A phenylalanine on one strand of the target, flanked by a helix bearing histidine and glutamate and by a loop of small residues, marked the site studied here. The target was a cyclase from Actinomycetota, possibly a single domain of it, and the binder was an antibody Fv.

Target sequence: MSTLLAIRHNVADFSVWRVSYDRAATIRATHGCTADSVFRSAEYPNDVFVTHEFPSHAQASAFVADPQLHKLMEVAGVASAPRFEIFDRA

Starting Fv sequence: VH: EVQLVQSGAEVKKPGESLKISCKGSGYTFSNHRLGWVRQMPGKGLEWMGIIYAYNSKIRYSPSFQGQVTISADKSISTAYLQWSSLKASDTAMYYCARFIVFSGSFAFWGQGTLVTVSS VL: DIVMTQSPDSLAVSLGERATINCKSSQSLRDGSNIFYPLAWYQQKPGQPPKLLIYWASLKASGVPDRFSGSGSGTDFTLTISSLQAEDVAVYYCQQAENRIPTFGQGTKVEIK

Here is the predicted structure of the unmutated complex.
């Protein structure tokens, strides 16, 4: 079974945020992330939707709580409180 | 190491102006939001406003809108809190603190500046 | 503005016993399937600035002892000190940041019985 982590927030500058996002690749891999995708709202391009797939709910939760991720996100230019949602594959 | 160092205590009379400062070090000042928090003697914490030093955008608490001025000079990594005409009720401890949008929290705090306004 | 109401206003607890502080928001803090709430807890000792203990309702800040924990959802949140130590005598504040407009609870004073 696989688990989807859905992430939604605004960013101040997408190019700046993308640098921090790409630097998080090692953290994603450490937690067992098997796929990731970045989407931009068609109407509001700085409204960003991100998906990550994990083998389990526990791995997705551990990724979201990782202090190293939080340090990267501190400088990424996140402009709204992030929304994190976890979904299991039906 | 992240540090926020505030200007020293002030003793003032009603009607005088005042500008207090908060100098940040150990981080890129312009990349982060800095807030001011009031604590009246024996009372709780009150958020006054937040400035984003990158673009100088400010969000004030409704209780403090028009009562104080928040500003920053990013060339010297310093934020300011300013009154044009102090009142006795402005007697309080004033903290600056770095606000982290990602966590919604104030992770680093200055030591505080005590402002006393009395006749 | 979202009003944060803490209870009790003061609390006396014997050393080694559990202290529980409640915080209630005037409206729900981020609902639906969102797994985190923008809710923080602070400790303030006399003559010192506040210190961040908990963010996102339940995540411990760096260097915070394991005896501190946070929980809750919706409008109701709790800070728990599982085994009170002498150094935990302080005033504790909750704080919300929904829509990036932070507001604090009125504080809860914790004392040793």
């Amino acid at each position: 079974m696989s688990t989807l982590l859905a992430i939604r927030h605004n960013v101040a500058d997408f190019s700046v945020w993308r640098v921090s996002y790409d630097r998080a690749a090692t953290i994603r891999a450490t937690h067992g992330c098997t796929a990731d995708s970045v989407f931009r709202s068609a109407e509001y391009p700085n409204d960003v939707f991100v998906t990550h797939e994990f083998p389990s709910h526990a791995q997705a939760s551990a990724f979201v709580a990782d202090p190293q991720l939080h340090k990267l996100m501190e400088v990424a230019g996140v402009a709204s409180a992030p929304r994190f949602e976890i979904f299991d594959r039906a | 190491e992240v540090q926020l160092v505030q200007s020293g205590a002030e003793v003032k009379k009603p009607g005088e102006s005042l500008k207090i400062s908060c100098k940040g070090s150990g981080y890129t000042f312009s990349n982060h939001r800095l807030g001011w928090v009031r604590q009246m003697p024996g009372k709780g914490l009150e958020w006054m406003g937040i400035i984003y030093a990158y673009n100088s955008k400010i969000r004030y608490s409704p209780s403090f809108q028009g009562q104080v001025t928040i500003s920053a000079d990013k060339s010297i990594s310093t934020a300011y809190l300013q009154w044009s005409s102090l009142k006795a009720s402005d007697t309080a401890m004033y903290y600056c603190a770095r606000f982290i949008v990602f966590s919604g929290s104030f992770a680093f705090w200055g030591q505080g500046t005590l402002v006393t306004v009395s006749s | 503005d979202i009003v944060m109401t803490q209870s009790p206003d003061s609390l006396a607890v014997s050393l080694g016993e559990r202290a529980t502080i409640n915080c209630k928001s005037s409206q729900s803090l981020r609902d639906g399937s969102n797994i985190f709430y923008p809710l923080a807890w602070y400790q303030q000792k006399p003559g010192q600035p506040p210190k961040l203990l908990i963010y996102w309702a339940s995540l411990k800040a760096s260097g915070v002892p394991d005896r501190f924990s946070g929980s809750g959802s919706g409008t109701d949140f709790t800070l728990t000190i599982s085994s009170l130590q002498a150094e935990d005598v302080a005033v504790y504040y909750c704080q919300q940041a929904e829509n990036r407009i932070p507001t604090f609870g009125q504080g809860t004073k914790v004392e040793i019985k």

Residues were numbered sequentially along each chain, not by an antibody convention. All structures and changes in binding came from computational prediction, and none was measured. Each step was built on, and compared with, the best design so far, termed the parent sequence.

In the first step, heavy-chain R33D with light-chain W56L pushed predicted binding sharply downward. R33 had only grazed target V78, whereas W56 had lain against target H70 and F84. The variant could not be docked reliably. Loss of the broad indole surface was a plausible cause, although the charge reversal could also have contributed.

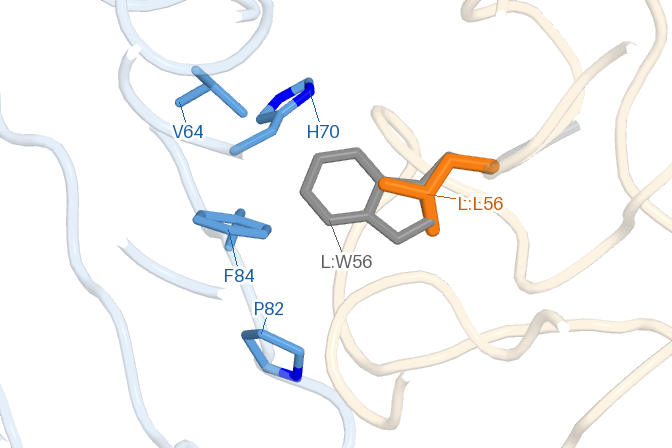
Light-chain W56L near target H70 and F84, with the old side chain gray, the new one orange and target residues blue. These views use one predicted model apiece and draw its polar contacts as dashes; the description keeps to bonds found in a majority of the models.

Where heavy-chain I100V and light-chain I35L were made, predicted affinity was preserved. V100 still touched target E74. L35 lacked the backbone hydrogen bond to target F84, but kept its packing against F84 and I86 and reached V64. These conservative exchanges appeared to be tolerated, but offered no advantage and were not retained.

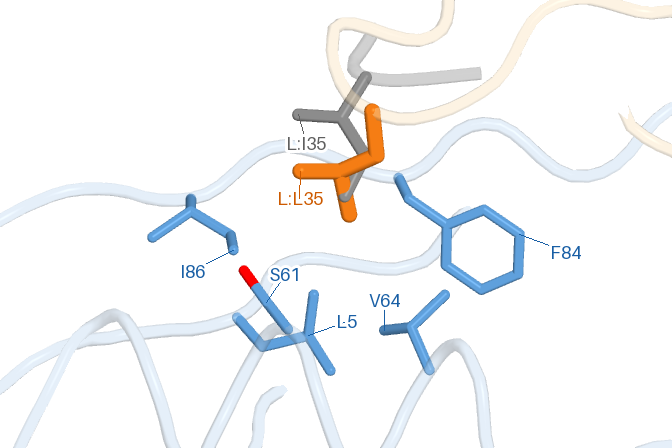
Light-chain I35L among target V64, F84 and I86.

The light-chain N34L variant was expected to bind as well as the parent sequence, which stayed in place. N34 had rested on target R83 and hydrogen-bonded to the F84 backbone. Leucine bonded to F84 through its own backbone and leaned on target E85, suggesting that the side-chain amide was dispensable.

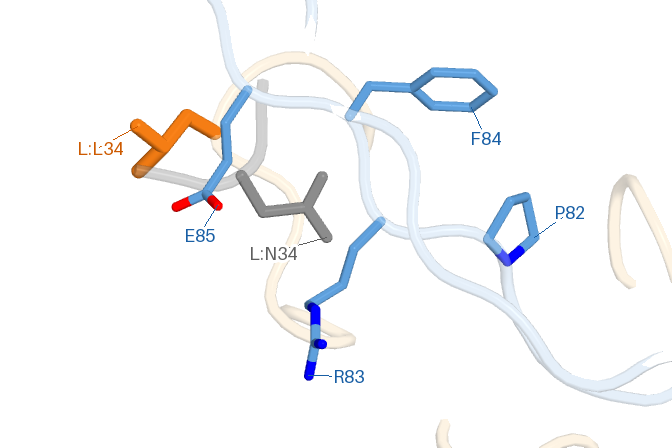
Light-chain N34L beside target R83, F84 and E85.

Heavy-chain R98E with light-chain Y55T and L59F drove modelled binding far downward, leaving no trustworthy complex. R98 had formed a salt bridge with target E74, Y55 a hydrogen bond with target H70, and L59 a contact with target A65. Setting a glutamate opposite E74 was probably unfavorable, but the three effects could not be separated.

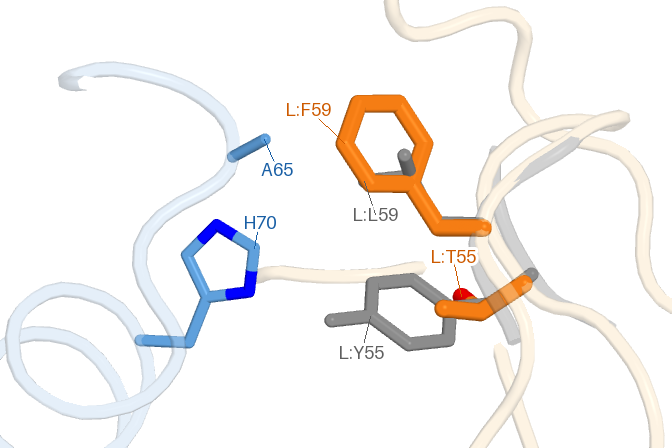
Light-chain L59F and Y55T, overlaid on the earlier pose, near target A65 and H70.

When heavy-chain R98Y was combined with light-chain N34I and F36L, computed affinity fell steeply, again without a dependable pose. Tyrosine could not replace the charge facing target E74. The variant also altered N34 at the target strand and removed the F36 ring from target V64 and F84.

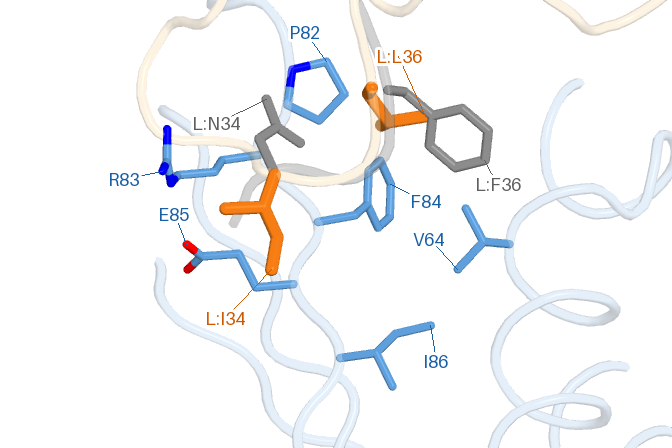
Light-chain N34I and F36L, overlaid on the earlier pose, near target V64, R83 and F84.

The variant carrying heavy-chain F102T and light-chain W56N and L59S was predicted to bind far less tightly than the parent sequence, and its placement was uncertain. F102 had sat among target H70, M73, P82 and F84, with W56 alongside and L59 on target A65. Three smaller, polar side chains presumably left this largely nonpolar surface poorly covered.

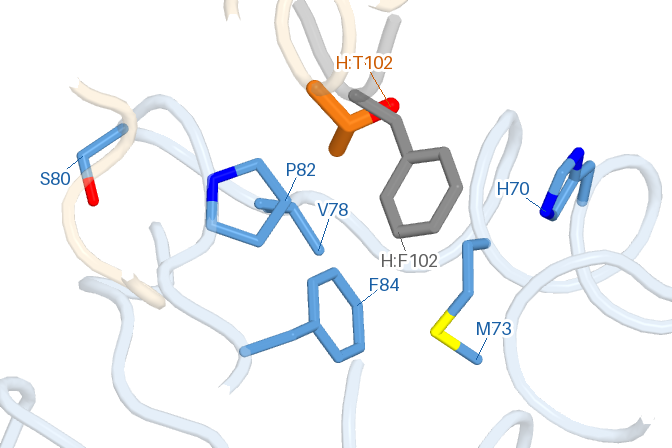
Heavy-chain F102T, overlaid on the earlier pose, among target H70, M73, P82 and F84.

Heavy-chain I100N and V101M with light-chain D31E moved predicted binding upward, and the variant became the parent sequence. N100 remained against target E74, and E31 kept the backbone hydrogen bond to target R83. The clearest change was at heavy-chain 101, whose contacts shifted from target A79 and S80 to V78 and A79. Flexible methionine may have fitted this loop better, although it was not tested alone.

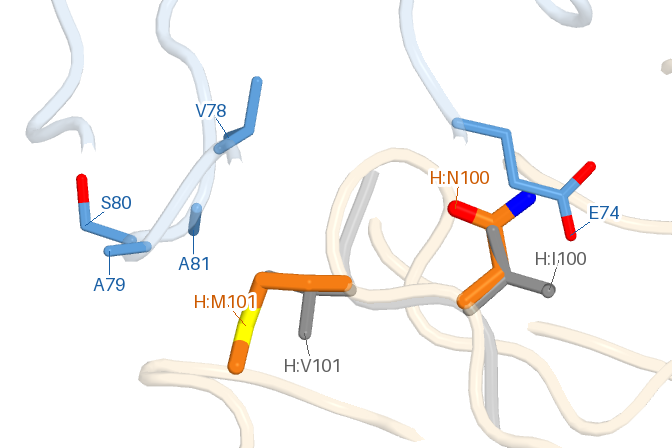
Heavy-chain V101M and I100N near target E74, V78 and A79.

Where heavy-chain F102W was made, modelled affinity climbed, and the mutation was carried forward. Tryptophan kept the contacts with target H70, M73, P82 and F84 and added V78. The gain came despite lost hydrogen bonds from light-chain S33 and I35 to the target strand, which suggested that the larger ring filled a pocket only partly occupied by phenylalanine.

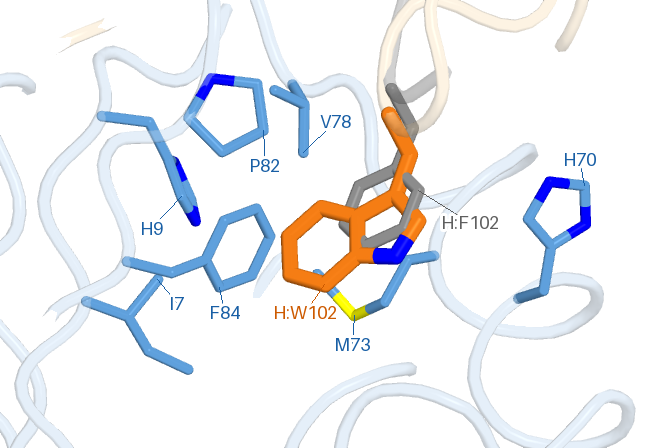
Heavy-chain F102W among target H70, M73, V78, P82 and F84.

The variant with heavy-chain N31L and light-chain P38F was expected to bind less tightly than the parent sequence. F38 reached target A81 and P82, where proline had made no lasting contact. However, L31 only brushed target V75, on which N31 had rested, and heavy-chain H32 lost V75 too. Loosening along CDR-H1 may have outweighed the new packing.

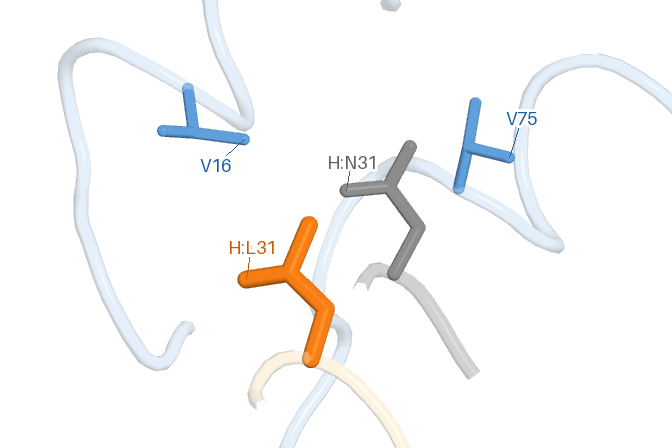
Heavy-chain N31L near target V16 and V75.

Heavy-chain N31S and R98Y with light-chain L59R sent computed binding steeply downward, and the Fv shifted on the target. S31 and Y98 disengaged from target V75 and E74, respectively, while R59 still touched target A65. Every replacement of R98 had thus accompanied a large predicted loss, implicating the salt bridge without isolating it.

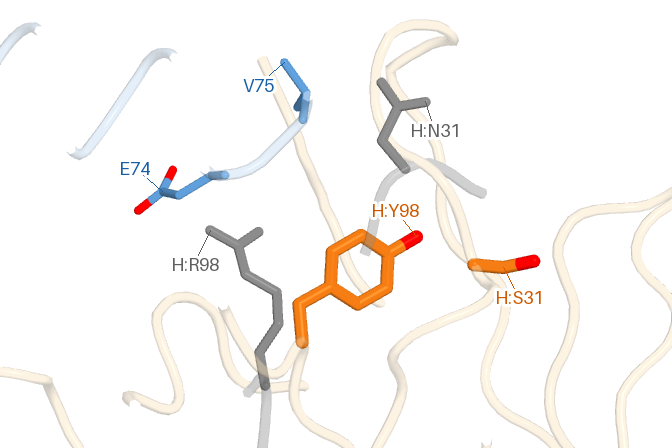
Heavy-chain R98Y and N31S near target E74 and V75.

With heavy-chain N31Y and Y52E in place, predicted affinity slipped. Y31 left target V75 to lie against D13 and V16, hydrogen-bonding to D13, while heavy-chain Y54 lost its own bond to that aspartate. E52 gave up the tyrosine's faint contact with target A12 and G77. The new interactions therefore seemed to displace existing ones.

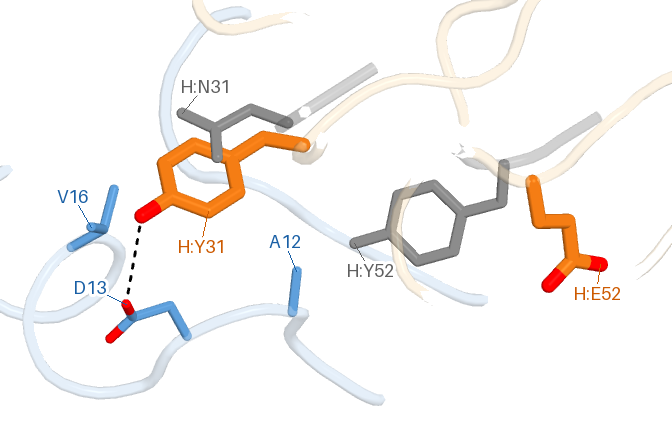
Heavy-chain N31Y and Y52E near target A12, D13 and V16, with the old binder overlaid on the new pose.

The variant combining heavy-chain N100Y with light-chain N34Y and R100Y was predicted to bind much more weakly than the parent sequence, and yielded no credible pose. Heavy-chain N100 had engaged target H70 and E74, light-chain N34 the target strand from F84 to I86, and light-chain R100 target A81. One or more of the rigid rings may have crowded the interface.

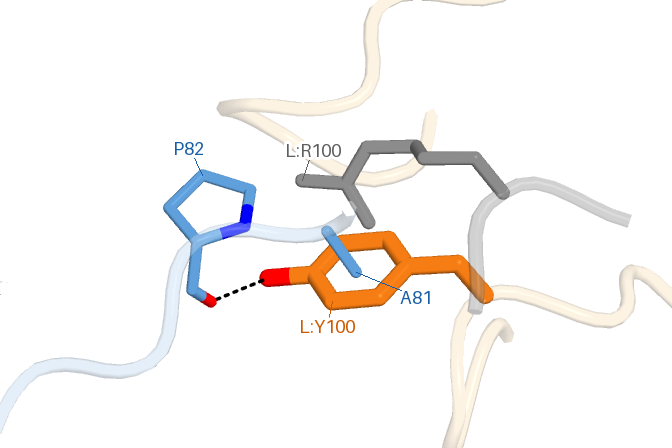
Light-chain R100Y near target A81 and P82.

Heavy-chain Y52F with light-chain N34S pushed modelled binding downward. F52 settled against target A12, but S34 kept none of the asparagine's contacts with target F84, E85 and I86. Since leucine had been tolerated there, serine may simply have been too small to hold the loop against the strand.

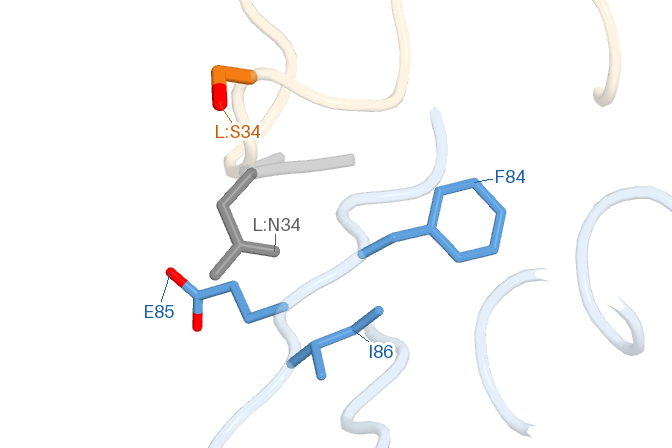
Light-chain N34S beside target F84, E85 and I86.

Where light-chain A57V was made, computed affinity declined. Neither side chain touched the target steadily, so direct contacts did not explain the result. Heavy-chain N31 and Y54 lost their hold on target V75 and D13, respectively, while light-chain CDR-L1 gained contacts, perhaps reflecting an indirect adjustment.

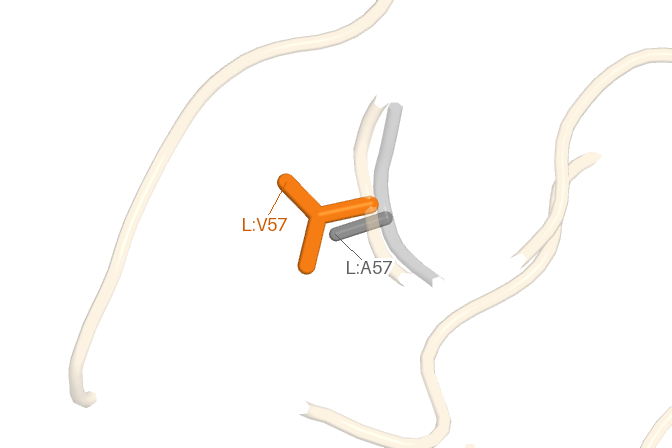
Light-chain A57V, with no target residue close enough to be drawn.

The variant with heavy-chain N100T and light-chain E31D and I35F was expected to bind more weakly than the parent sequence. T100 lost the hydrogen bond to target H70 and scarcely reached E74, while D31 remained peripheral. F35 kept target I86 but lost V64 and F84, suggesting that a flat ring fitted there less well than isoleucine or leucine.

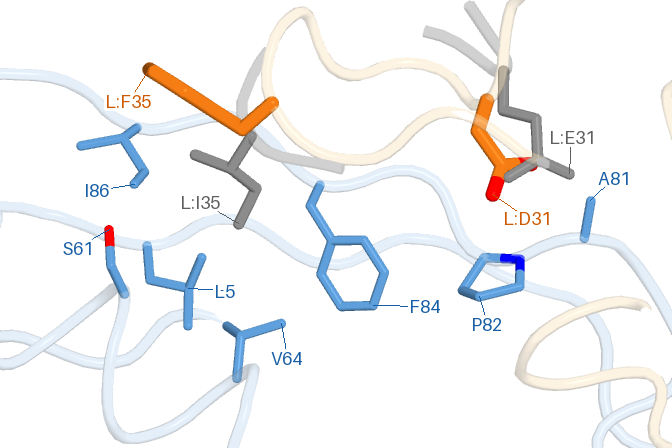
Light-chain I35F and E31D near target V64, P82, F84 and I86.

Light-chain G32E and R100E together moved predicted binding downward. E32 formed a salt bridge with target R83. E100, replacing an arginine that lay on target A81, hydrogen-bonded to the A81 backbone and touched S80. Meanwhile, heavy-chain N31 and H32 lost contacts with the target helix at E74 and V75. The added polar bonds evidently did not suffice, and removing a flexible glycine may have strained CDR-L1.

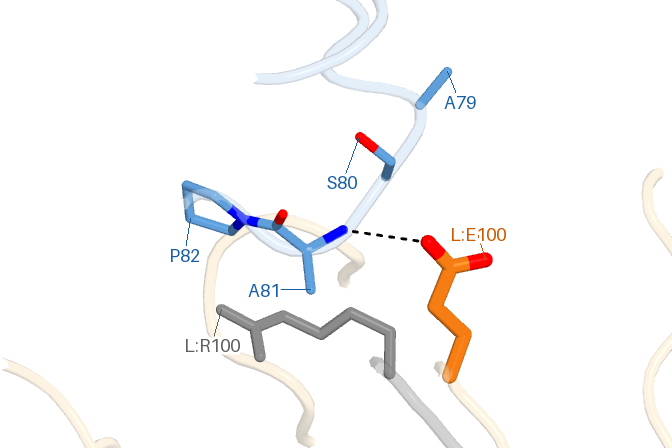
Light-chain R100E beside target S80 and A81.

When heavy-chain G104Q joined light-chain P38F and R100E, modelled affinity climbed, and all three entered the parent sequence. Q104 and F38, at previously unengaged positions, met target A81, with F38 also covering P82, while E100 bonded to the A81 backbone. Both light-chain mutations had earlier appeared in variants predicted to be weaker. The gain may therefore have come from Q104, from enclosing this loop jointly, or from omitting their earlier partner mutations.

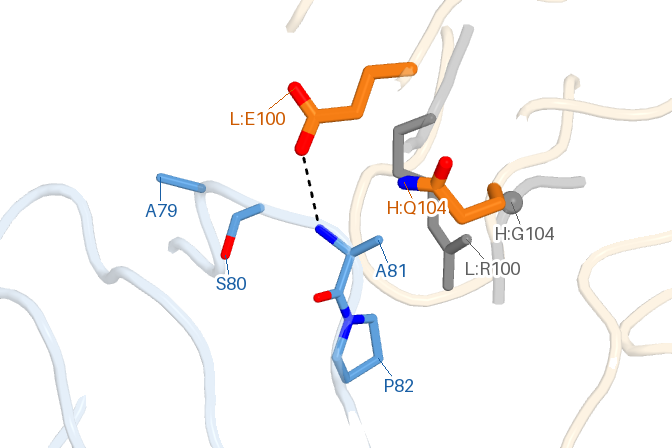
Light-chain R100E and heavy-chain G104Q around target S80, A81 and P82.

The variant with heavy-chain R33W and S103T was predicted to bind more tightly than the parent sequence and replaced it. R33 had just grazed target A79, whereas W33 lay against it and hydrogen-bonded to the V78 backbone, a pairing suited to an indole with its flat face and NH donor. T103 gained a contact with target H70, and heavy-chain N31 and H32 returned to the target helix. Either mutation could have been responsible.

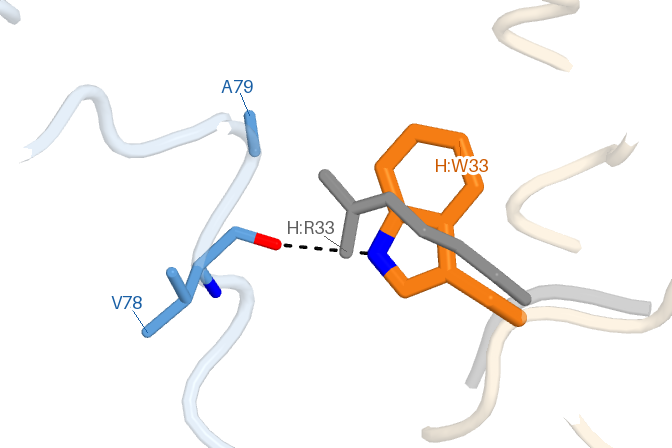
Heavy-chain R33W beside target V78 and A79, with the old binder overlaid on the new pose.

This variant was the best overall, with a confidently modelled interface and far stronger predicted binding than the starting Fv. It carried heavy-chain R33W, I100N, V101M, F102W, S103T and G104Q, and light-chain D31E, P38F and R100E.

Final Fv sequence: VH: EVQLVQSGAEVKKPGESLKISCKGSGYTFSNHWLGWVRQMPGKGLEWMGIIYAYNSKIRYSPSFQGQVTISADKSISTAYLQWSSLKASDTAMYYCARFNMWTQSFAFWGQGTLVTVSS VL: DIVMTQSPDSLAVSLGERATINCKSSQSLREGSNIFYFLAWYQQKPGQPPKLLIYWASLKASGVPDRFSGSGSGTDFTLTISSLQAEDVAVYYCQQAENEIPTFGQGTKVEIK

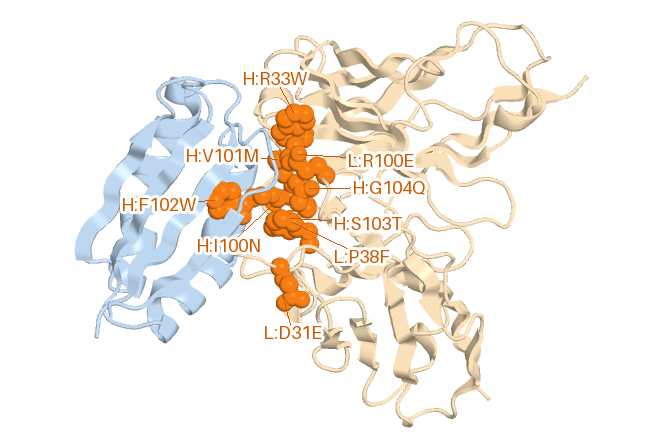
The final complex, with the target pale blue, the binder pale orange and side chains differing from the start shown as orange spheres.

Taken together, the predictions favored large aromatic side chains around target H70, M73, V78, P82 and F84. Tryptophan at heavy-chain 102 was the only gain traced to a single mutation, and light-chain Y55 and W56 lay alongside it. Arginine at heavy-chain 98 appeared to suit target E74. Along the target strand, the models preferred asparagine or leucine at light-chain 34 and isoleucine or leucine at light-chain 35. They also favored covering the target loop from V78 to P82 with heavy-chain W33, M101 and Q104 and light-chain F38 and E100, although these were supported only in combination.

The predictions argued against removing the charge opposite target E74, shrinking the central aromatic residues, or replacing heavy-chain N31 or light-chain A57. A new salt bridge or hydrogen bond at the rim did not by itself ensure better predicted binding.